This site poses a mixed chemical problem: a binder has to cover aromatic and aliphatic side chains while accommodating the acids and arginines around them. The target is a GNAT superfamily N-acetyltransferase from Nesterenkonia, possibly one domain of the full protein, and the binder is a helical minibinder of 81 residues.

Target sequence: MCPHPIRVRTAALDEAAALAVVQNTSWRQTYSSLLSERFYDDEALAARVRMWEHSLGDDRLTIRVAEAAGAPVGVALAGPALGEDAVREEQLFILYVLAAWHGTGAGPALLQAVLGDRPAQLWVAAENPRAVRFYAREGFRADGAELIDHDADDLREIRMIR

Starting binder: MRRRRRRRRSREAAFERALEDFKEELREALRRRREAGGEGAEEAAEEIYEIFDEYVRYFYRNFGAPPDYVAFIFLKTLAEE

The predicted pose of the binder on its target:
Amino acid sequence: MCPHPIRVRTAALDEAAALAVVQNTSWRQTYSSLLSERFYDDEALAARVRMWEHSLGDDRLTIRVAEAAGAPVGVALAGPALGEDAVREEQLFILYVLAAWHGTGAGPALLQAVLGDRPAQLWVAAENPRAVRFYAREGFRADGAELIDHDADDLREIRMIR
Amino acid sequence: MRRRRRRRRSREAAFERALEDFKEELREALRRRREAGGEGAEEAAEEIYEIFDEYVRYFYRNFGAPPDYVAFIFLKTLAEE
């Protein structure tokens, strides 16, 4: 199917289920060889719906949706950077674009919609070079901070800042 | 200055405690769901999601953690049980 023009809009308060489906699908496309089907079953979807309900209800968070032909194809979530080690006022928490829509400008449009050109920080898996390259093109660079998360299979994350 | 080392150690310690609390509460609720059988299973399932809701808010408020991370830990814990 040929891509339709991308529109980016504010997420509606009643969209938690649709956003959970976008997230679920993006995770399956990204992690299917690493994670069991329990990460995508009805129980997992229900948890994701609750996550989005919480986020949509928080006035401090900015949530934008990329839409093509009336269907959500991507989502971004940004808000105040919290925690004592924050080096920026804002943080990008989530940016997902369904695989069929990679390279269409949806990612940059979502990032612009949640953060504009403002300074921000984010954490990204060091072993996700596609994401690292995307953020680098958007003006972010690693600042040297790293985390190793032993509760997430020793996942190494790097902080990137703009 | 000690900003990076102090923040990393303090953040790691408090964060690790919160993760252990989350996982312990979740595992206990999962055990109750298994033991409840048919009639109690819906109440036990609601308890599991109430724990998730509380910790999504707690991790964001106290650590600025992405909701996606809390969802990952939740699902990983479910998969391991």

All structures, and all calls on whether binding rose, fell or held, were computed rather than measured. Each variant was built on the current lead and compared with it, and swaps always refer to the binder.

## Variant 1: A71->F

A71, in the binder's third helix, had no steady contact with the target. The binder bearing A71->F was predicted to stick much better than the starting design, and became the current lead. The new ring packed against target W27, A44, A47 and R48, probably filling space that alanine's methyl group had left empty.

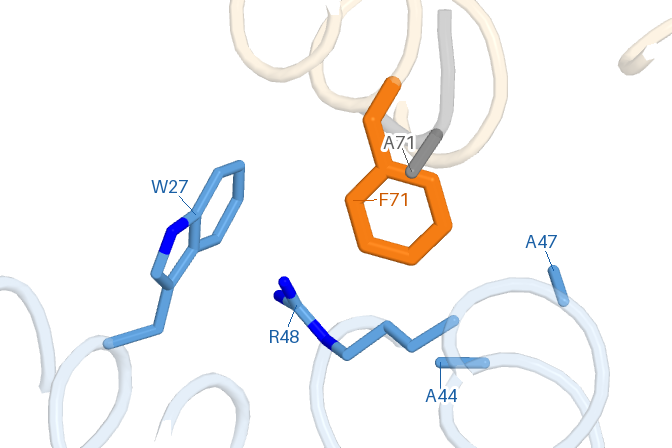
A71->F beside target W27, A44, A47 and R48, with the old side chain gray, the new one orange and target residues blue. Here and below, any dashes link polar atoms that lie close in one sampled model; some don't hold up in repeat predictions, and the text doesn't count them.

## Variant 2: Y49->H/D68->E

Binder Y49, in helix 2, lay against target E43, A46, A47 and R50. D68, in helix 3, hydrogen-bonded to target Q23, W27 and Y96. The pair seemed to leave predicted affinity about where it was, and was not kept. The binder shifted, with H49 touching only target R50 and E68 resting on F93 and I94. New helix 2 packing may have offset the lost hydrogen bonds.

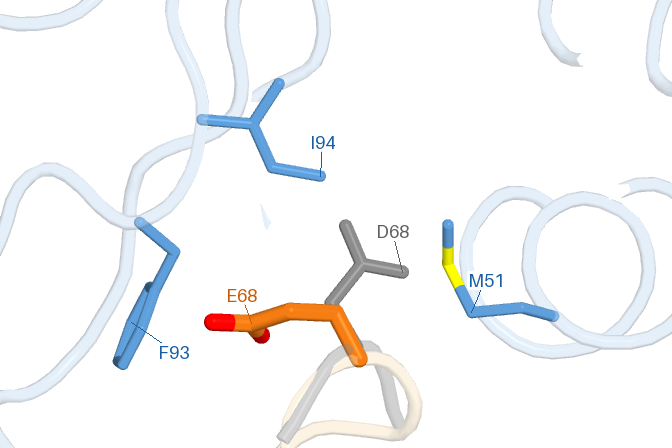
D68->E near target M51, F93 and I94, with the old binder laid onto the new pose.

## Variant 3: Y60->R

Binder Y60, in helix 2, covered target L82 and F93 and hydrogen-bonded to the backbone of P80. The swap made predicted binding much weaker. Arginine formed a salt bridge with target D58 and still touched F93, but lost L82 and the hydrogen bond. In this pose, the ion pair apparently could not replace what the tyrosine supplied.

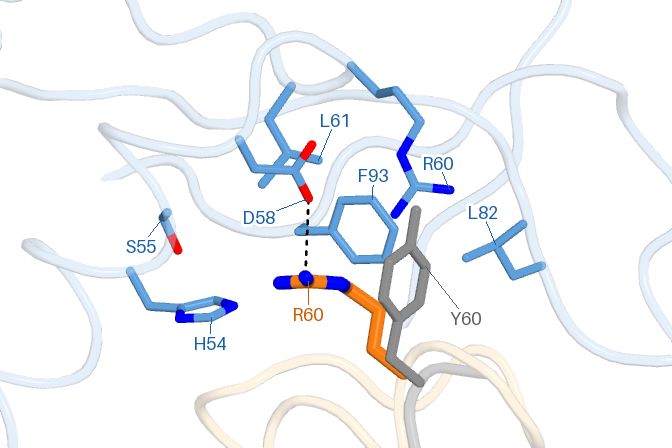
Y60->R with target D58, R60, L61, L82 and F93.

## Variant 4: F63->M/A65->I/Y69->K/F71->D

Binder F63 and A65 only grazed the target. Y69 lay on target L147, L155 and E157 and hydrogen-bonded to the D149 backbone, while F71 sat against W27, A44, A47 and R48. This variant was predicted to stick far worse than the current lead, and no reliable pose emerged. Trading two packed rings for charges is a plausible cause, though no swap was isolated.

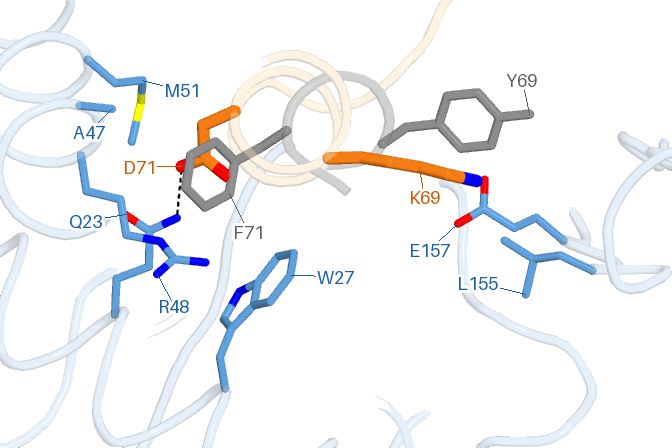
F71->D and Y69->K with target W27, A47, R48, M51, L155 and E157.

## Variant 5: P67->V

Binder P67, at the start of helix 3, touched target M51, F93 and I94. Valine appeared to leave computed affinity much lower. It kept M51 and I94 but lost F93, and binder I73, F74 and L78 lost contacts farther along. Proline's constrained backbone may help seat the whole helix.

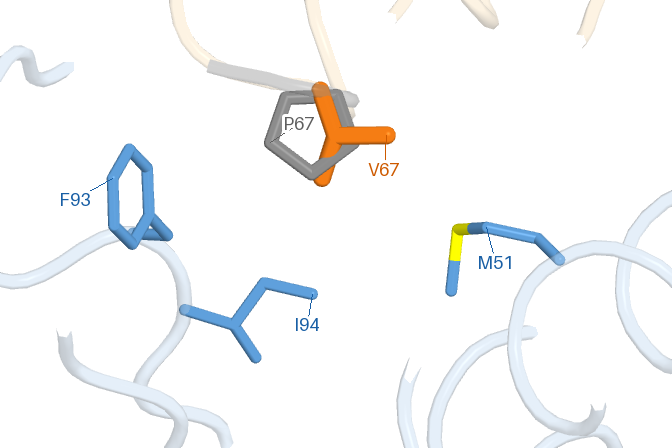
P67->V with target M51, F93 and I94.

## Variant 6: E12->R/Y60->R/D68->L/E80->N

Binder E12 and E80 had no steady partners. Y60 still covered target L82 and F93, and D68 hydrogen-bonded to Q23, W27 and Y96. Together the swaps made predicted binding stronger, and this became the current lead.

The binder shifted, giving up several helix 1 contacts. L68 packed on target M51, F93 and I94, a natural setting for leucine. Binder R60 paired with target D58 and D59, despite the target's own R60 nearby. N80 hydrogen-bonded to the target's D151 backbone, while R12 remained unengaged. Y60->R had fared badly alone, so its value probably depended on the accompanying swaps and the new pose.

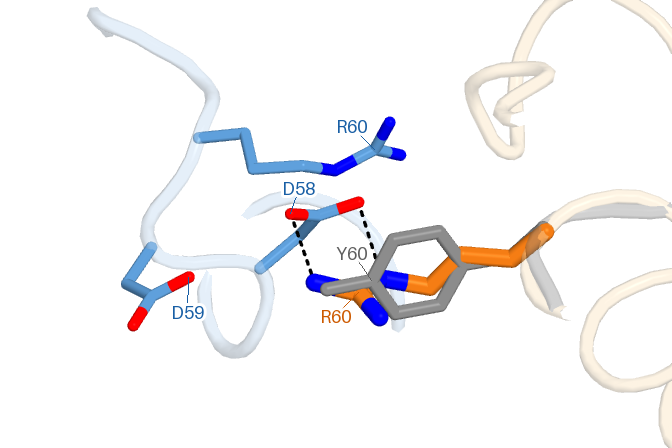
Y60->R near target D58, D59 and R60, with the old binder laid onto the new pose.

## Variant 7: R12->Y/R33->E/Y69->F/A79->Q

Binder R12 had no steady contact, R33 formed a salt bridge with target E43, Y69 touched L82, and A79 touched F39. The resulting binder was expected to stick much worse than the current lead. E33 now placed an acid beside target E43, and F69 lost L82. Q79 kept F39, and Y12 found no partner. Turning an attraction into a repulsion is the obvious suspect, but was not tested alone.

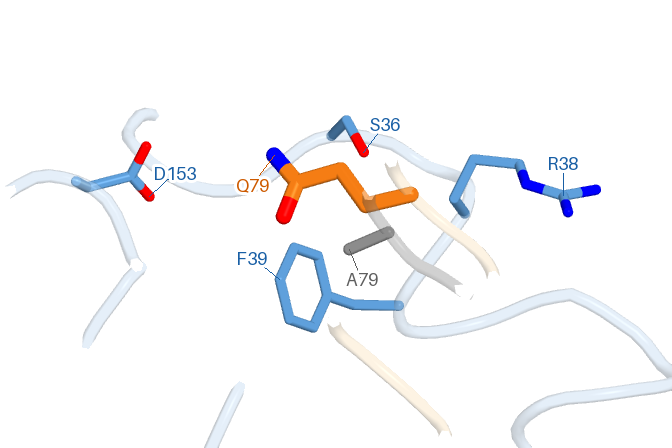
A79->Q with target S36, R38, F39 and D153.

## Variant 8: F74->A

Binder F74, in helix 3, packed only on target A47. Alanine seemed to leave predicted affinity far lower, with no dependable pose. That modest contact hardly explains so large a loss, so the ring may also support the binder's own helix packing.

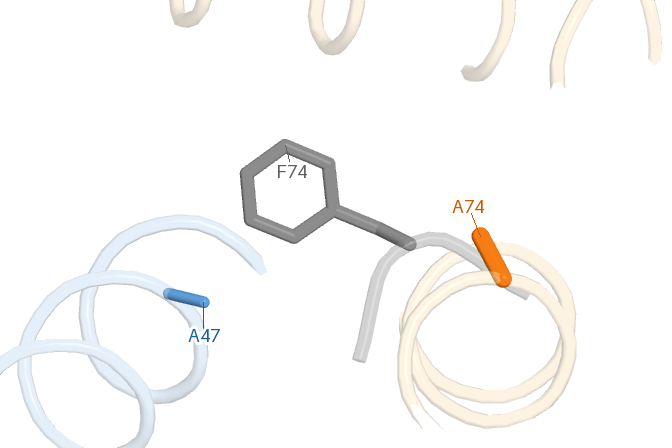
F74->A near target A47, with the variant laid onto the earlier pose.

## Variant 9: R60->Y/F71->E

Binder R60 paired with target D58 and D59, and F71 now lay on A47, R48 and M51. The two swaps made predicted binding little different, and the current lead stayed. Y60 packed on target D58 and R60 without the salt bridges. E71 kept touching target R48 and M51, adding a salt bridge to R48 and a hydrogen bond to Q23. Those polar partners may let glutamate stand in for the ring, although the swaps could also have offset each other.

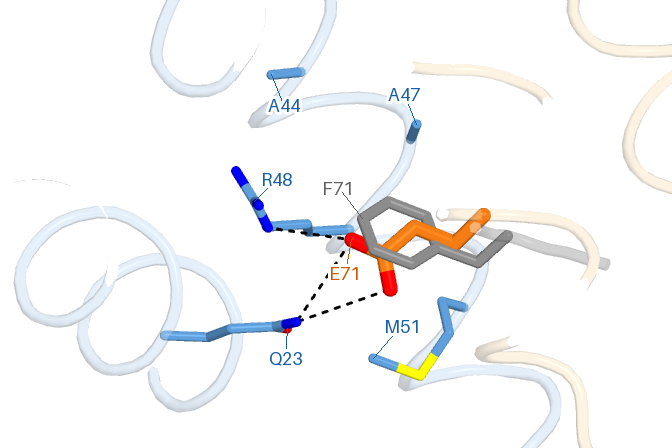
F71->E with target Q23, A44, A47, R48 and M51.

## Variant 10: R33->Y/F71->W/K76->L/E81->D

Binder R33 and K76 formed salt bridges with target E43 and D149, respectively, and K76 also touched F39, D151 and A152. F71 lay on target A47, R48 and M51, while E81 brushed R38. This binder was predicted to stick far worse than the current lead and could not be placed confidently. Removing both positive charges may have hurt, as may the extra bulk of tryptophan.

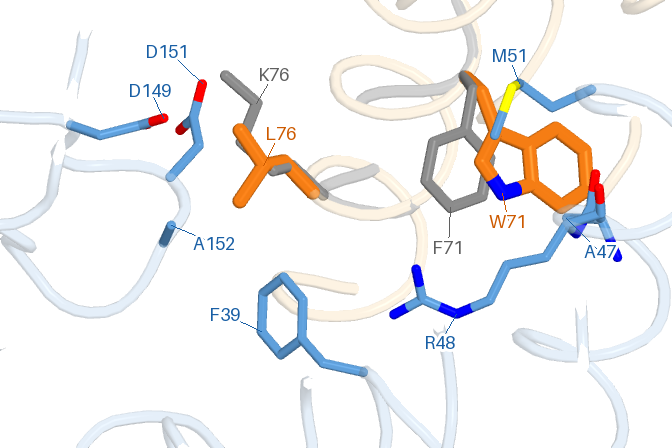
F71->W and K76->L near target F39, R48, M51 and D149, with the variant laid onto the earlier pose.

## Variant 11: Y49->K/D53->R/L68->F/N80->K

Binder Y49 covered target A46, A47 and R50 and hydrogen-bonded to the E43 backbone. D53 paired with target R50 and hydrogen-bonded to H54. L68 touched target M51, F93 and I94, and N80 bonded to the D151 backbone. The set appeared to leave modelled affinity lower. K49 kept only target R50, R53 lost the salt bridge, and F68 lost F93. K80 gained a salt bridge to target D151, perhaps too little to repay those losses and the added positive charge near R50.

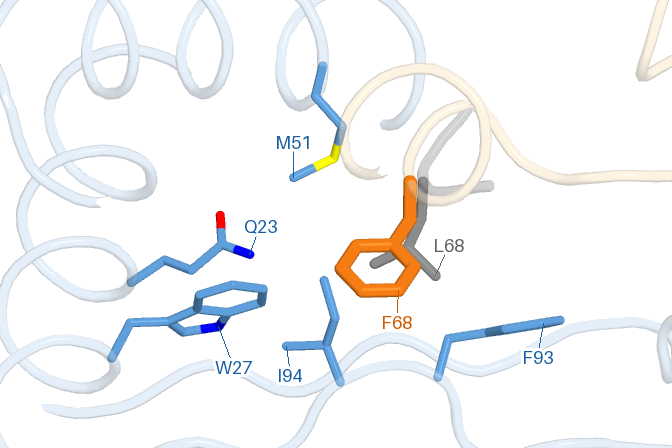
L68->F with target Q23, W27, M51, F93 and I94.

## Variant 12: L68->F/F71->R

Binder L68 and F71 flanked target M51, with L68 also on F93 and I94, and F71 on A47 and R48. The pair made predicted binding much weaker, and no trustworthy pose was found. Arginine could be repelled by target R48, and phenylalanine might fit the leucine's space poorly, but the two effects cannot be separated.

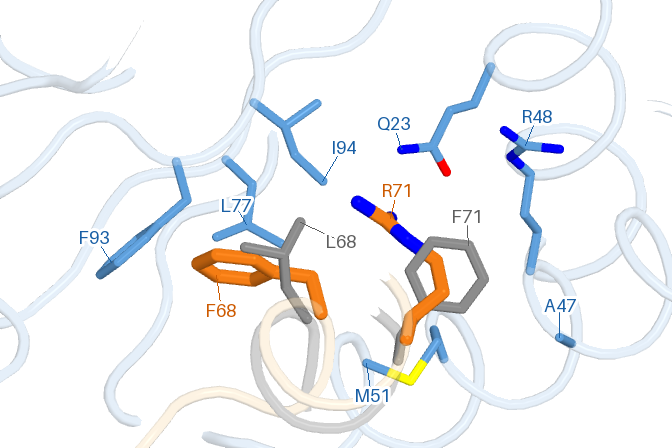
F71->R and L68->F with target A47, R48, M51, F93 and I94.

## Variant 13: Y49->F/Y69->E

Binder Y49 lay on target A46, A47 and R50, hydrogen-bonding to the E43 backbone, and Y69 touched L82. The binder with both swaps was predicted to stick better, and became the current lead. F49 kept the packing without the hydrogen bond, suggesting that the hydroxyl was dispensable. E69 still touched target L82, while binder L75 gained target W27 and A79 gained R38. The contacts do not reveal which swap mattered more.

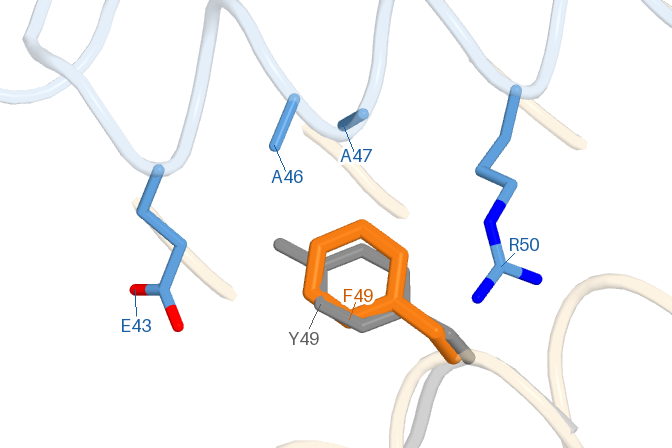
Y49->F with target E43, A46, A47 and R50.

## Variant 14: F63->S/F71->H/K76->H/A79->V

Binder F63 skimmed target L82, and F71 lay on A47, R48 and M51. K76 touched target F39 and A152 and paired with D149, while A79 touched R38 and F39. These swaps seemed to leave predicted affinity much lower. S63 had no steady contact, and H71 kept only target M51. H76 lost F39 and the salt bridge but bonded to the target's D151 backbone, and V79 added a backbone hydrogen bond to R38. The new bonds apparently could not make up for the lost packing and charge pairing.

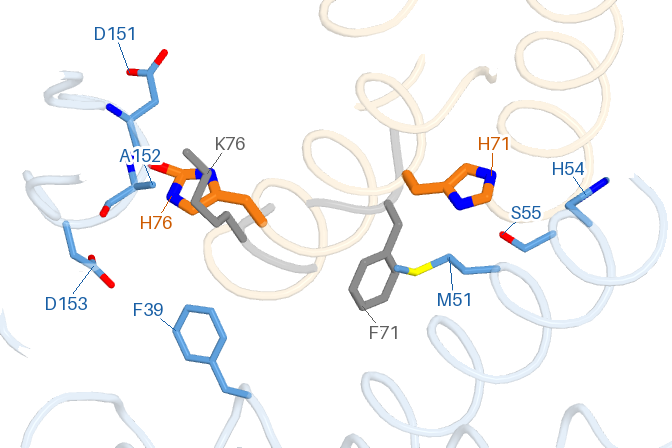
K76->H and F71->H with target F39, M51, D151 and A152.

## Variant 15: R8->V/R60->Y/F72->Y/K76->R

Binder R8 touched target E84, R60 paired with D58 and D59, F72 rested on W27, and K76 paired with D149. The combination made computed binding far weaker and gave no credible pose. The cause is unclear. R60->Y had been tolerated in variant 9, so even the conservative-looking swaps at 72 and 76 remain suspects.

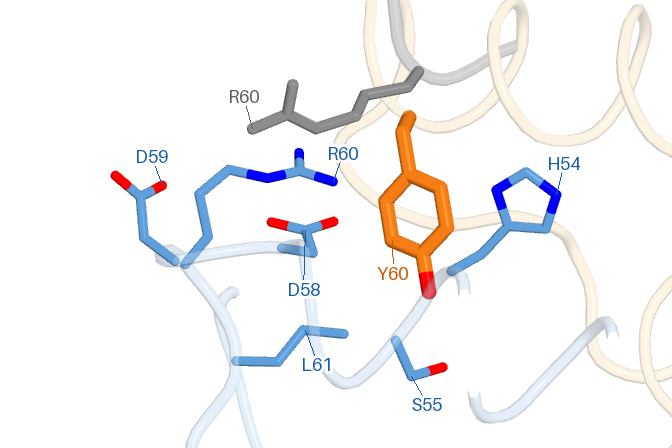
R60->Y near target H54, D58, D59 and R60, with the variant laid onto the earlier pose.

## Variant 16: F15->L/L68->F/F71->W/A79->P

Binder F15 grazed target L82, L68 touched M51 and F93, F71 lay on A47, R48 and M51, and A79 met R38 and F39. This variant was predicted to stick much worse than the current lead, again without a reliable pose. Two larger side chains may have crowded target M51, and proline may have disrupted the end of helix 3.

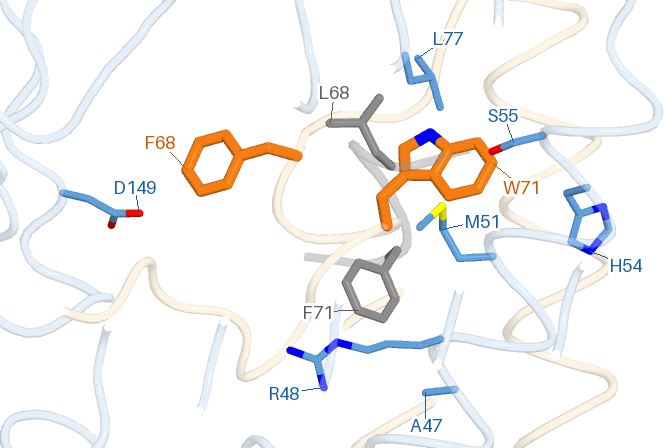
L68->F and F71->W near target A47, R48 and M51, with the variant laid onto the earlier pose.

## What the predictions favor for this target

The best design overall was variant 13, carrying E12->R/Y49->F/Y60->R/D68->L/Y69->E/A71->F/E80->N. It was predicted to bind far better than the start, with a confidently modelled interface.

Final binder: MRRRRRRRRSRRAAFERALEDFKEELREALRRRREAGGEGAEEAAEEIFEIFDEYVRYFRRNFGAPPLEVFFIFLKTLANE

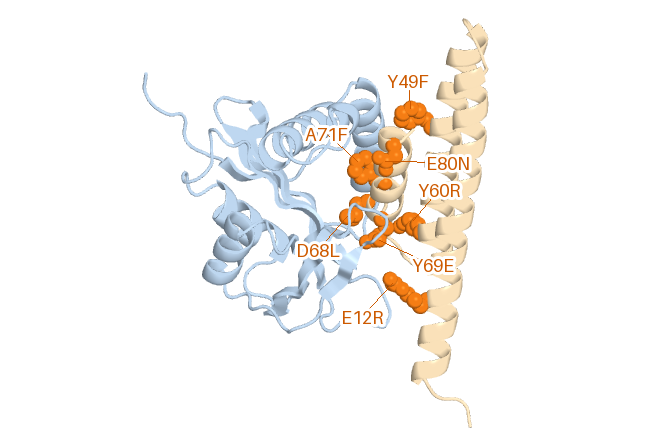
The final complex, with the target pale blue, the binder pale orange and side chains that differ from the start as orange spheres.

The predictions favored a largely nonpolar face on binder helix 3. Single swaps gave the clearest evidence: phenylalanine at 71, against target A47, R48 and M51, phenylalanine at 74, and proline at 67. Glutamate was a possible alternative at 71, where it could pair with target R48. Binder L68 on target M51 and F93, F72 and L75 on W27, and F49 and F52 along the target's A46 to M51 stretch completed the packing.

Around that face, the models favored complementary charges: binder R33 for target E43, D53 for R50, and K76 for D149. Binder R60 suited target D58 and D59 in the shifted pose, but was no improvement to make on its own.

The swaps to avoid most clearly were P67->V and F74->A. Evidence from combined swaps also argued, less firmly, against phenylalanine at 68, against tryptophan, arginine, histidine or aspartate at 71, against replacing K76, and against reversing the charges at 33 and 53.